Nanobody mutations against an S4 domain-containing protein

The target is the RNA-binding S4 domain-containing protein from Sphingorhabdus sp.

Target sequence: MPMTAIRIDKLLFFLRIAKSRSLAHSWTYEGHIRVNGRRIEKGSAAVCIGDIVTLPQGEGVLTFKLLAMPLRRGPAIEAKACYQLID

Starting nanobody (VHH), numbered sequentially rather than by an antibody scheme: QVQLVESGGGLVQAGGSLRLSCVVSGSISDANLMGWYRQAPGKQRELVAAITFFGNTDYVDSVKGRFTISKDNAKKTVYLQMNSLKPEDTADYFCNLLIITYGRLEVWGQGTQVTVSS

Modelled complex:
Amino acid sequence: MPMTAIRIDKLLFFLRIAKSRSLAHSWTYEGHIRVNGRRIEKGSAAVCIGDIVTLPQGEGVLTFKLLAMPLRRGPAIEAKACYQLID
Amino acid sequence: QVQLVESGGGLVQAGGSLRLSCVVSGSISDANLMGWYRQAPGKQRELVAAITFFGNTDYVDSVKGRFTISKDNAKKTVYLQMNSLKPEDTADYFCNLLIITYGRLEVWGQGTQVTVSS
């Protein structure tokens, strides 16, 4: 089986939600991110396919369900294929 | 065992329209990206348009406003509506499927020729 979990900081960078891995990492320090409703405190926190991630984006909230494991920071459309936005 | 079958290519005068279809055989996951690429003689294959399972789209700048990618998930079919065709759109058009759930599997169709005459 290929990788079944990915660090949250790497995930957000690969999905093009964070412009850098260090920015994604700082968001975890600040307690801004939830995975399956639980607040996470480390950039190394694991995310699996099917998990629901919630974080601030601009003045709103971004919530998504992870559907595929991104293996790189590819084109934006490839990133969008990996997750489903939740309103 | 996943295969792509394109149809809809042909010869058309400049300003005309064509609709390409690509039917997927076999089972595929929702985590996929489908698209149309084209290759003119002596040029590299380039992305024309792409669509995710959820309907997000992207286009190369030269076709924006003229081409529309769409899909029917129940029929496992992706369409490329090509309007206002120009001679520079002449190429082989290839359907592509990228499945990315737990790995990376890429499948190509055999291609369908589009020729736009002056």
């Amino acid at each position: 089986m290929p990788m079944t979990a990915i660090r949250i900081d790497k995930l957000l960078f690969f999905l093009r939600i964070a412009k850098s891995r260090s920015l994604a990492h700082s968001w975890t320090y600040e307690g801004h991110i939830r995975v399956n409703g639980r607040r996470i405190e480390k950039g190394s926190a694991a995310v699996c396919i099917g998990d629901i991630v919630t974080l601030p984006q601009g003045e709103g909230v971004l919530t998504f369900k992870l559907l595929a494991m991104p293996l790189r920071r590819g084109p934006a459309i490839e990133a969008k294929a990996c997750y489903q936005l939740i309103d | 065992q996943v295969q792509l079958v394109e149809s809809g290519g042909g010869l058309v005068q400049a300003g005309g329209s064509l609709r390409l279809s690509c039917v997927v055989s076999g089972s595929i996951s929702d985590a996929n990206l489908m698209g149309w690429y084209r290759q003119a003689p002596g040029k590299q294959r380039e992305l024309v348009a792409a669509i995710t399972f959820f309907g997000n789209t992207d286009y190369v700048d030269s076709v924006k406003g003229r081409f529309t990618i769409s899909k029917d998930n129940a029929k496992k079919t992706v369409y490329l509506q090509m309007n206002s065709l120009k001679p520079e759109d002449t190429a082989d058009y290839f359907c592509n499927l990228l499945i990315i759930t737990y790995g990376r599997l890429e499948v190509w169709g055999q291609g369908t020729q589009v020729t736009v005459s002056s």

Every structure and effect on binding described here comes from computation, not experiment.

Round 1 makes R104H in the binder's CDR3, where Arg104 forms a salt bridge with target Glu78 and lies near the like charge of target Arg72. With this mutation, the predicted verdict for binding is impairment. The mutant cannot be placed on the target with confidence, so its contacts are unknown. Histidine is shorter and mostly neutral, and probably cannot maintain the salt bridge.

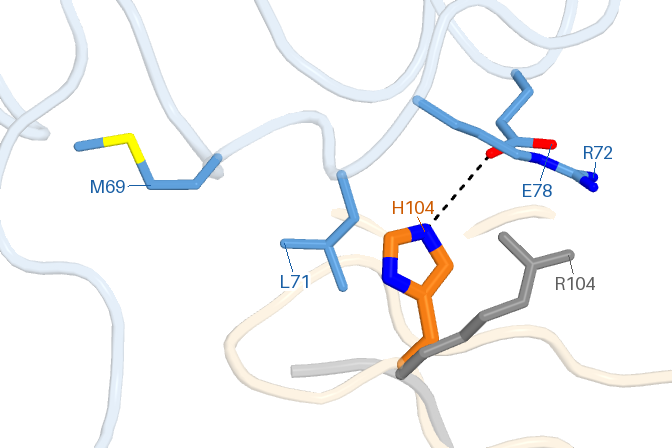
R104H with target Met69, Leu71, Arg72 and Glu78, showing the old side chain in gray, the new one in orange and target residues in blue. Each close-up shows one of several predicted models, with close polar atoms joined by dashes; some don't hold up in repeat predictions, and the text doesn't count them.

Round 2 tries R104G, removing the side chain that pairs with target Glu78. Once it is introduced, the modelled interaction weakens greatly. No reliable bound arrangement emerges. Glycine gives up the charge and may also loosen the loop.

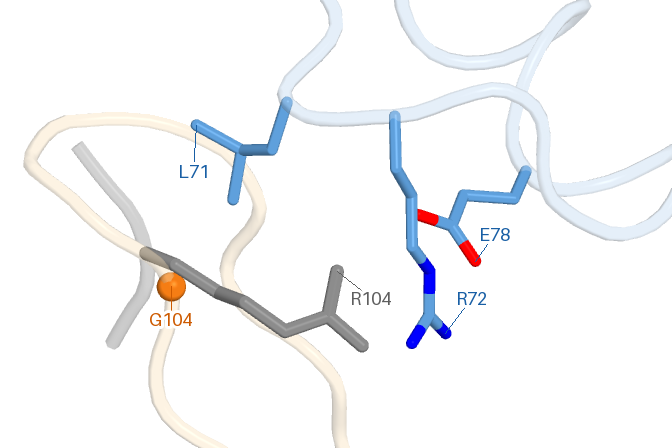
R104G with target Leu71, Arg72 and Glu78.

Round 3 examines N56R in CDR2, where Asn56 rests against target Lys80. Predicted binding is essentially unaffected, and the mutation is not kept. Arg56 contacts target Lys80, Tyr83 and Leu85, with hydrogen bonds to Tyr83 and the Lys80 backbone. However, its charge sits near that of Lys80, binder Thr101 loses its backbone hydrogen bond with target Met69, and binder Tyr102 leaves target Pro2. The gains and losses may cancel.

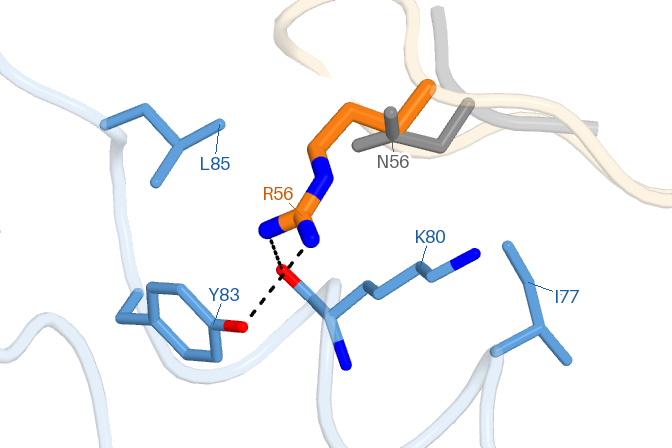
N56R with target Ile77, Lys80, Tyr83 and Leu85.

Round 4 puts an acid at the same position beside target Lys80, with N56D. Relative to the best design so far, the computed interaction is neither clearly stronger nor weaker. Asp56 only grazes target Ile77 and Lys80, forming no salt bridge, which may be why the complementary charge brings nothing.

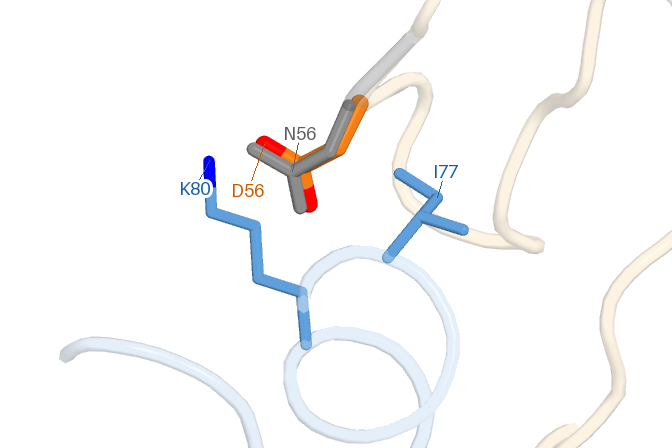
N56D with target Ile77 and Lys80.

Round 5, R104Q, replaces the partner of target Glu78 with a neutral amide. This binder is predicted to engage the target less tightly than the starting design does. Its placement is uncertain, but the result suggests that a long polar side chain is no substitute for arginine's charge.

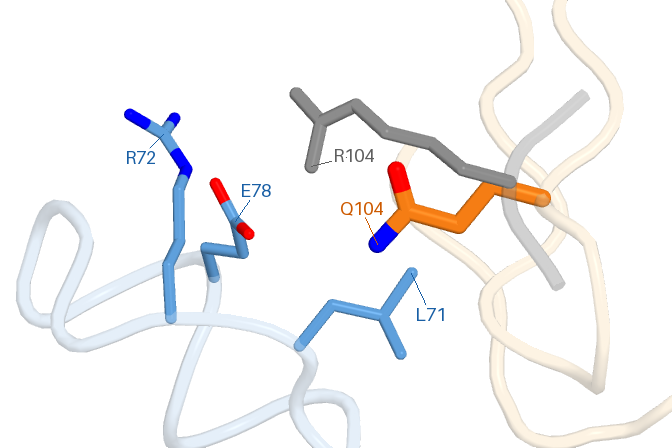
R104Q with target Leu71, Arg72 and Glu78.

Round 6 makes L98K in CDR3, where Leu98 lies against target Glu78. The computed verdict is impaired binding. There is no trustworthy model of the contacts. Although lysine could in principle pair with glutamate, it may be costly to bury where leucine fits.

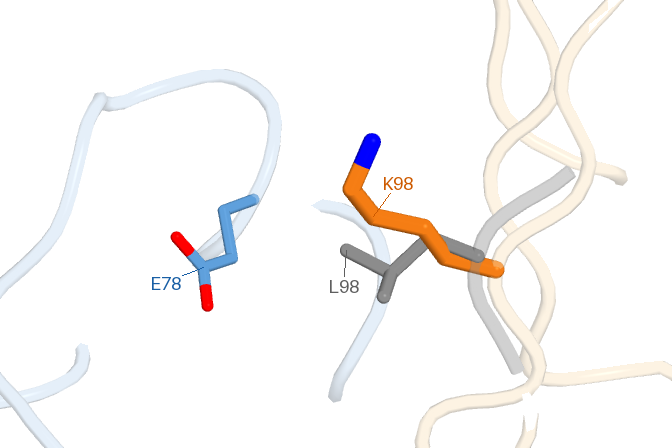
L98K with target Glu78.

Round 7 exchanges the same leucine on target Glu78 for an aromatic residue, with L98Y. Once it is in place, the predicted interaction weakens sharply. The complex is again too uncertain to read, though the ring may be too bulky for this site.

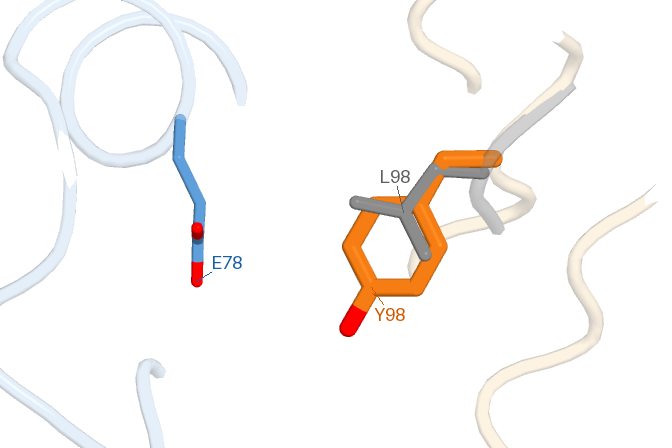
L98Y with target Glu78.

Round 8 examines I100L in CDR3, where Ile100 sits against target Ala68, Ala81 and Cys82. Predicted binding is enhanced, and I100L is carried forward. Leu100 makes only light contact with those residues and with target Met69 and Glu78. The contacts do not explain the gain, although moving the branch point away from the backbone might ease the loop's fit.

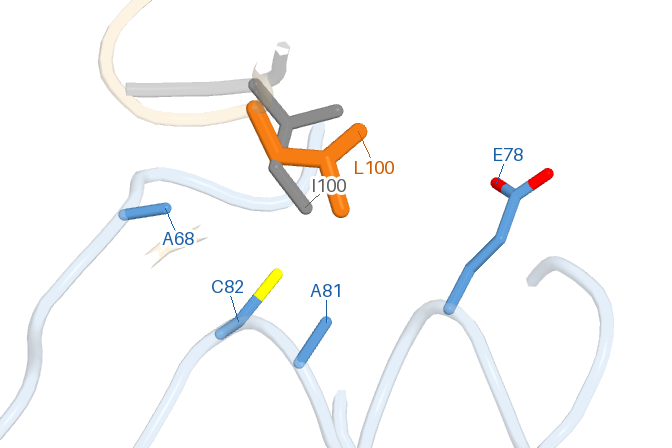
I100L with target Ala68, Glu78, Ala81 and Cys82.

Round 9 tries R104P on this new background, replacing the arginine that bridges to target Glu78 near Arg72. Relative to the best design so far, it makes the modelled interaction weaker. Pro104 meets target Leu71 and binder Leu100 settles on target Ala81, but the salt bridge is gone. Binder Leu98 also leaves Glu78, and Thr101 loses its hydrogen bond with target Met69. Loss of the charge pair is a plausible common cause for all the replacements of Arg104.

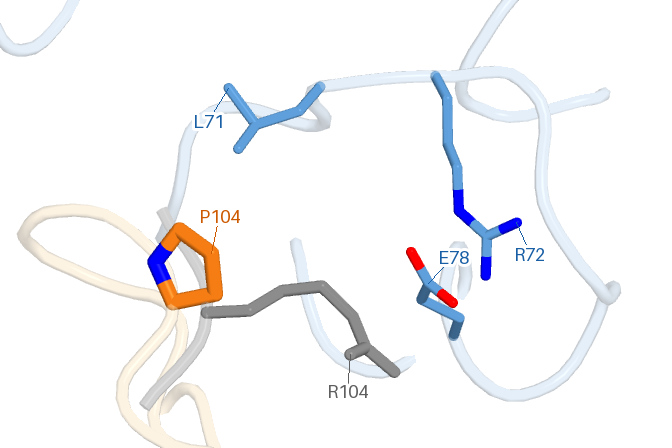
R104P with target Leu71, Arg72 and Glu78.

Round 10 makes N32S in CDR1, where Asn32 only brushes target Ala81. The binder bearing it is predicted to engage the target more tightly, so N32S joins I100L. Ser32 touches Ala81 just as lightly, while binder Asp30 gains contact with target Leu67 and Thr101 loses its backbone bond to target Met69. The benefit is probably indirect, perhaps through the shape of CDR1.

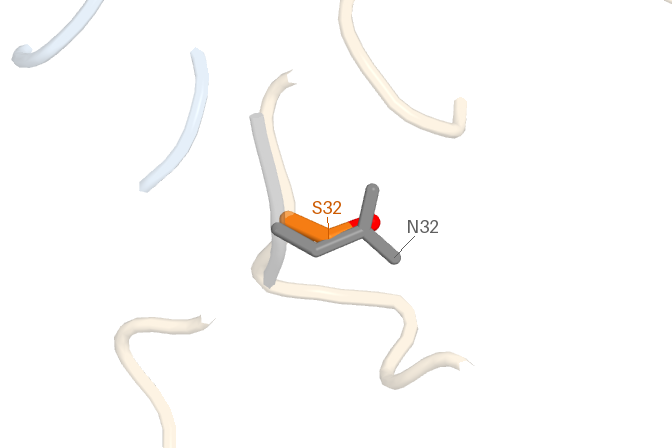
N32S, with no target residue near enough to be drawn.

Round 11 introduces T52F in CDR2, where Thr52 nestles against Ile77, Lys80 and Ala81 in a helical part of the target. The predicted verdict is severe impairment. Phe52 touches the same residues, and binder Asp58 gains a salt bridge with Lys80. In CDR1, however, Asp30 and Ala31 come off target Leu67, and Leu33 comes off target Glu78. The larger side chain seems to prop the binder away from its other contacts.

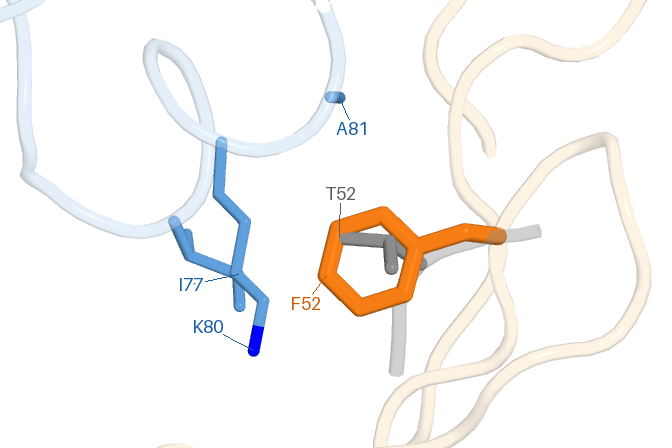
T52F with target Ile77, Lys80 and Ala81.

Round 12 makes T57W at a CDR2 position that skims target Ile77. Once it is introduced, the computed interaction persists much as before, and Thr57 stays. Trp57 has the same marginal contact, suggesting that its added bulk lies mostly outside the interface.

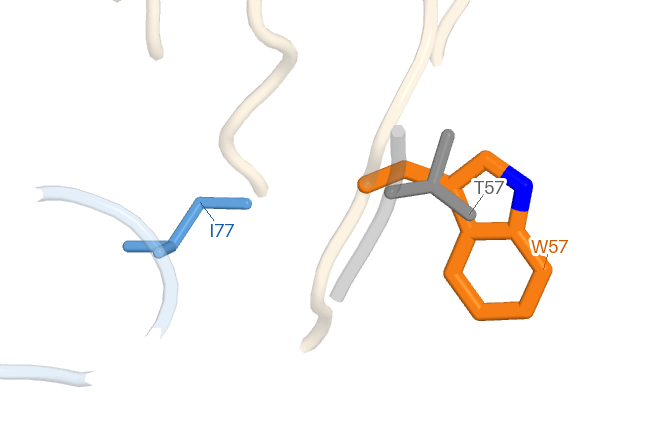
T57W with target Ile77.

Round 13 examines Y102F in CDR3, where Tyr102 has no consistent target contact in the best design so far. Predicted binding is about the same, and tyrosine is retained. Phe102 finds no stable partner either, so the hydroxyl appears to matter little on this background.

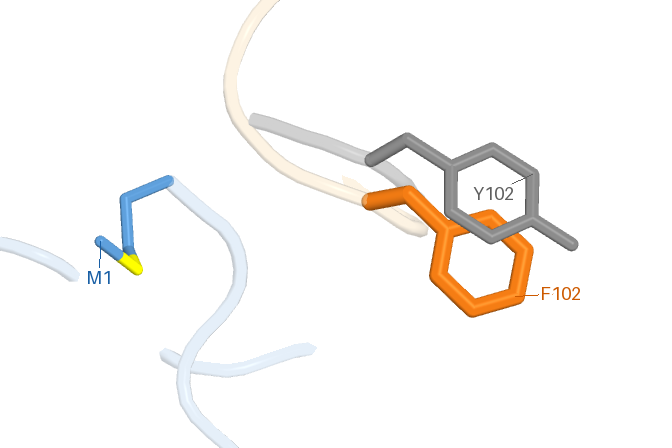
Y102F with target Met1.

Round 14 makes T101G at the neighbouring CDR3 position, where Thr101 currently has no lasting contact with the target. Relative to the best design so far, it makes the predicted interaction stronger, and it is kept alongside I100L and N32S. Gly101 restores the backbone-to-backbone hydrogen bond with target Met69, and binder Tyr102 now lies against target Pro2, Met3 and Thr4. Glycine's conformational freedom probably lets the loop fit more closely to the target's loops.

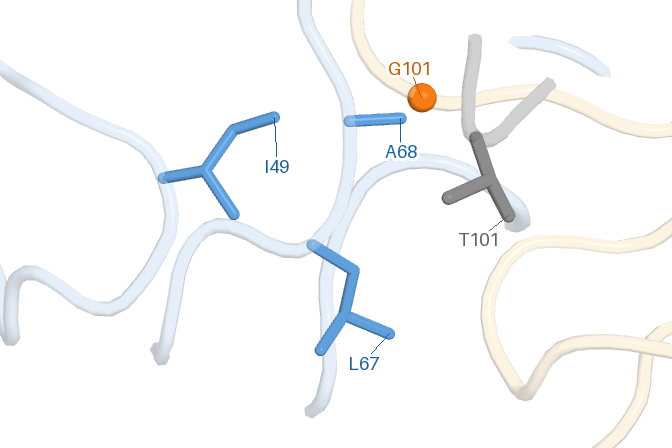
T101G with target Ile49, Leu67 and Ala68.

Round 15 tries A31V in CDR1, where Ala31 contacts target Leu67. This binder is expected to engage the target far less tightly than the best design so far. Val31 still meets Leu67, and binder Leu100 gains contact with target Ala81, but binder Asp30 leaves Leu67, and Thr52 and Asn56 both leave target Lys80. The branched side chain likely needs more room than is available and shifts the binder.

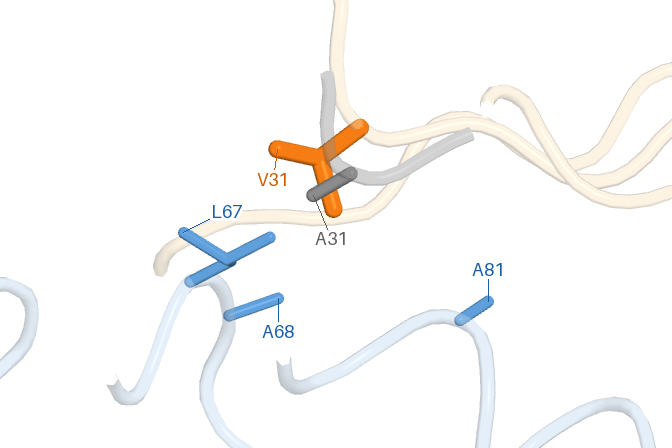
A31V with target Leu67, Ala68 and Ala81.

Round 16, N56V, puts a hydrophobic residue in place of the asparagine on target Lys80. The computed verdict for binding is no appreciable change, and Asn56 stays. Val56 contacts both Ile77 and Lys80 of the target. Together with the arginine and aspartate results, this suggests a tolerant position where extra contact adds little.

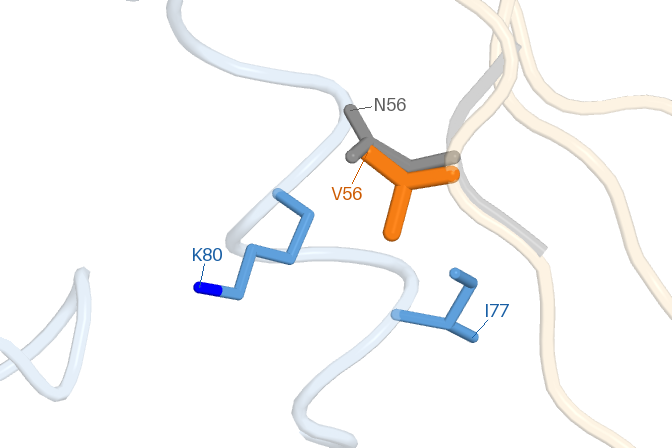
N56V with target Ile77 and Lys80.

Round 17 makes D30T in CDR1, where Asp30 leans on target Leu67. With it, the modelled interaction remains about as strong, and the mutation is not adopted. Thr30 only grazes target Leu67 and Ala81, while binder Leu100 closes on Ala81. These shifts may offset each other, and the negative charge seems dispensable.

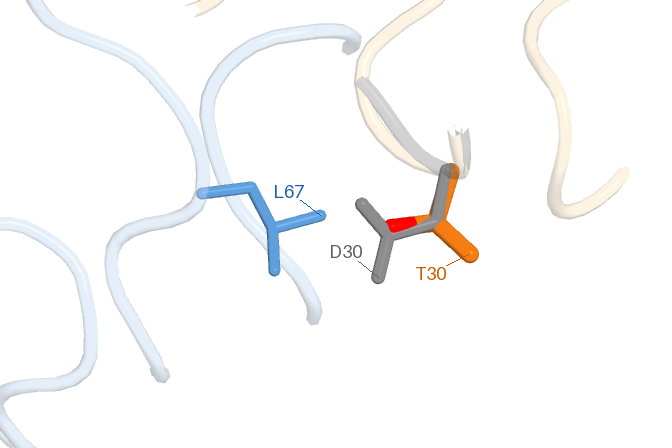
D30T with target Leu67.

Round 18 examines L98Y on the background of I100L, N32S and T101G, where Leu98 still rests on target Glu78. Predicted binding is greatly diminished. Tyr98 holds no consistent contact with the target. Binder Arg104 gains a hydrogen bond to the backbone of target Met69 and a contact with Leu71, but binder Gly101 loses its own bond to Met69, and Tyr102 leaves target Pro2 and Met3. The ring apparently cannot take leucine's place without rearranging CDR3.

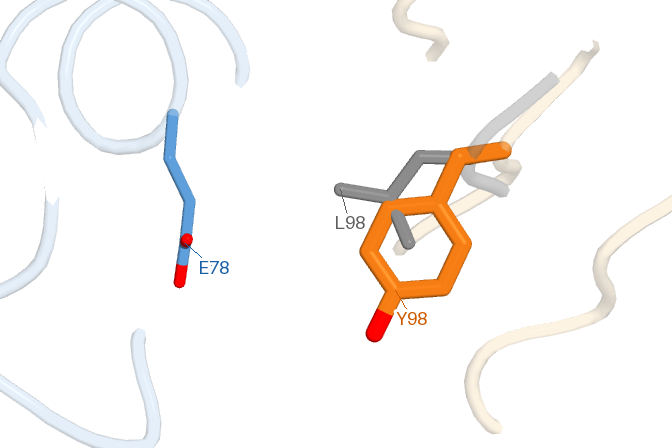
L98Y with target Glu78.

Round 19 tries T52L at the threonine facing target Ile77, Lys80 and Ala81. Relative to the best design so far, it makes the computed interaction weaker. Leu52 keeps those partners, but binder Ala50 loses target Ile77 and binder Asn56 loses target Lys80. As with phenylalanine, added bulk probably lifts nearby residues off the target.

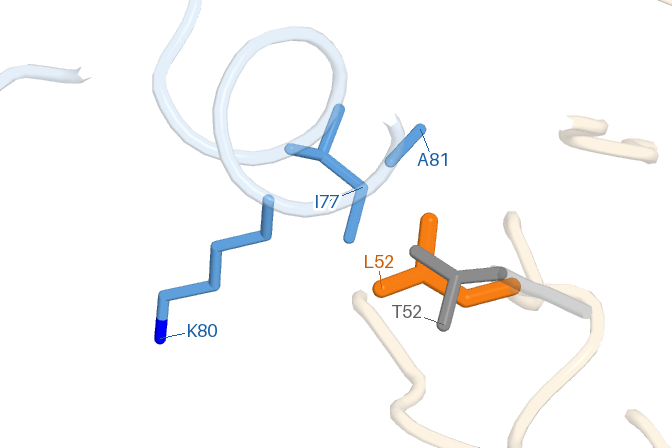
T52L with target Ile77, Lys80 and Ala81.

The best design overall carries N32S, I100L and T101G. It is predicted to bind far better than the starting nanobody, and its interface is modelled with moderate confidence.

Final sequence: QVQLVESGGGLVQAGGSLRLSCVVSGSISDASLMGWYRQAPGKQRELVAAITFFGNTDYVDSVKGRFTISKDNAKKTVYLQMNSLKPEDTADYFCNLLILGYGRLEVWGQGTQVTVSS

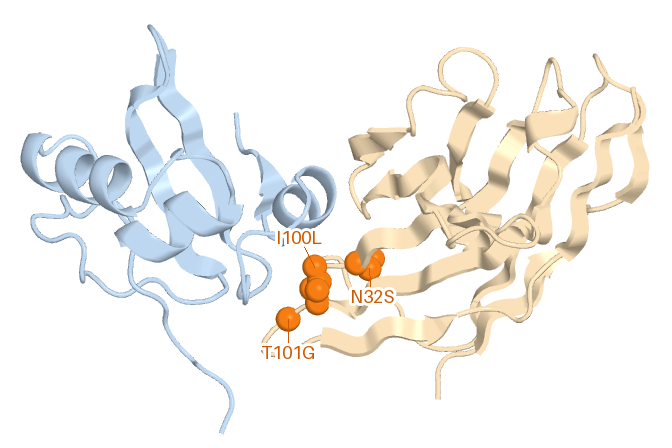
The whole final complex, with the target in pale blue, the binder in pale orange and the side chains that differ from the start as orange spheres.

The predictions favor a binder that fits closely around target Ile77, Glu78, Lys80 and Ala81. At Glu78, they favor a salt bridge from binder Arg104, despite the nearby target Arg72, with aliphatic packing from binder Leu98 and Leu33. In CDR2, a compact Thr52 appears to let Ala50, Asn56 and Asp58 reach the same helical surface. Target Leu67 is covered by binder Asp30, a small Ala31 and the ring of Phe54, which also meets target Gln84. Binder Leu33, Ala50, Phe54 and Asp58 are never varied, so their preferences are untested.

The predicted gains come from modest changes that seem to adjust the binder's loops: serine at 32, leucine at 100 and glycine at 101, where the backbone bonds to target Met69 and the adjacent Tyr102 reaches the target's N-terminal residues. Binder positions 30, 56 and 57 tolerate the mutations tried without benefiting from them. The predictions argue against replacing Arg104, putting lysine or tyrosine at 98, and enlarging the side chains at 31 or 52.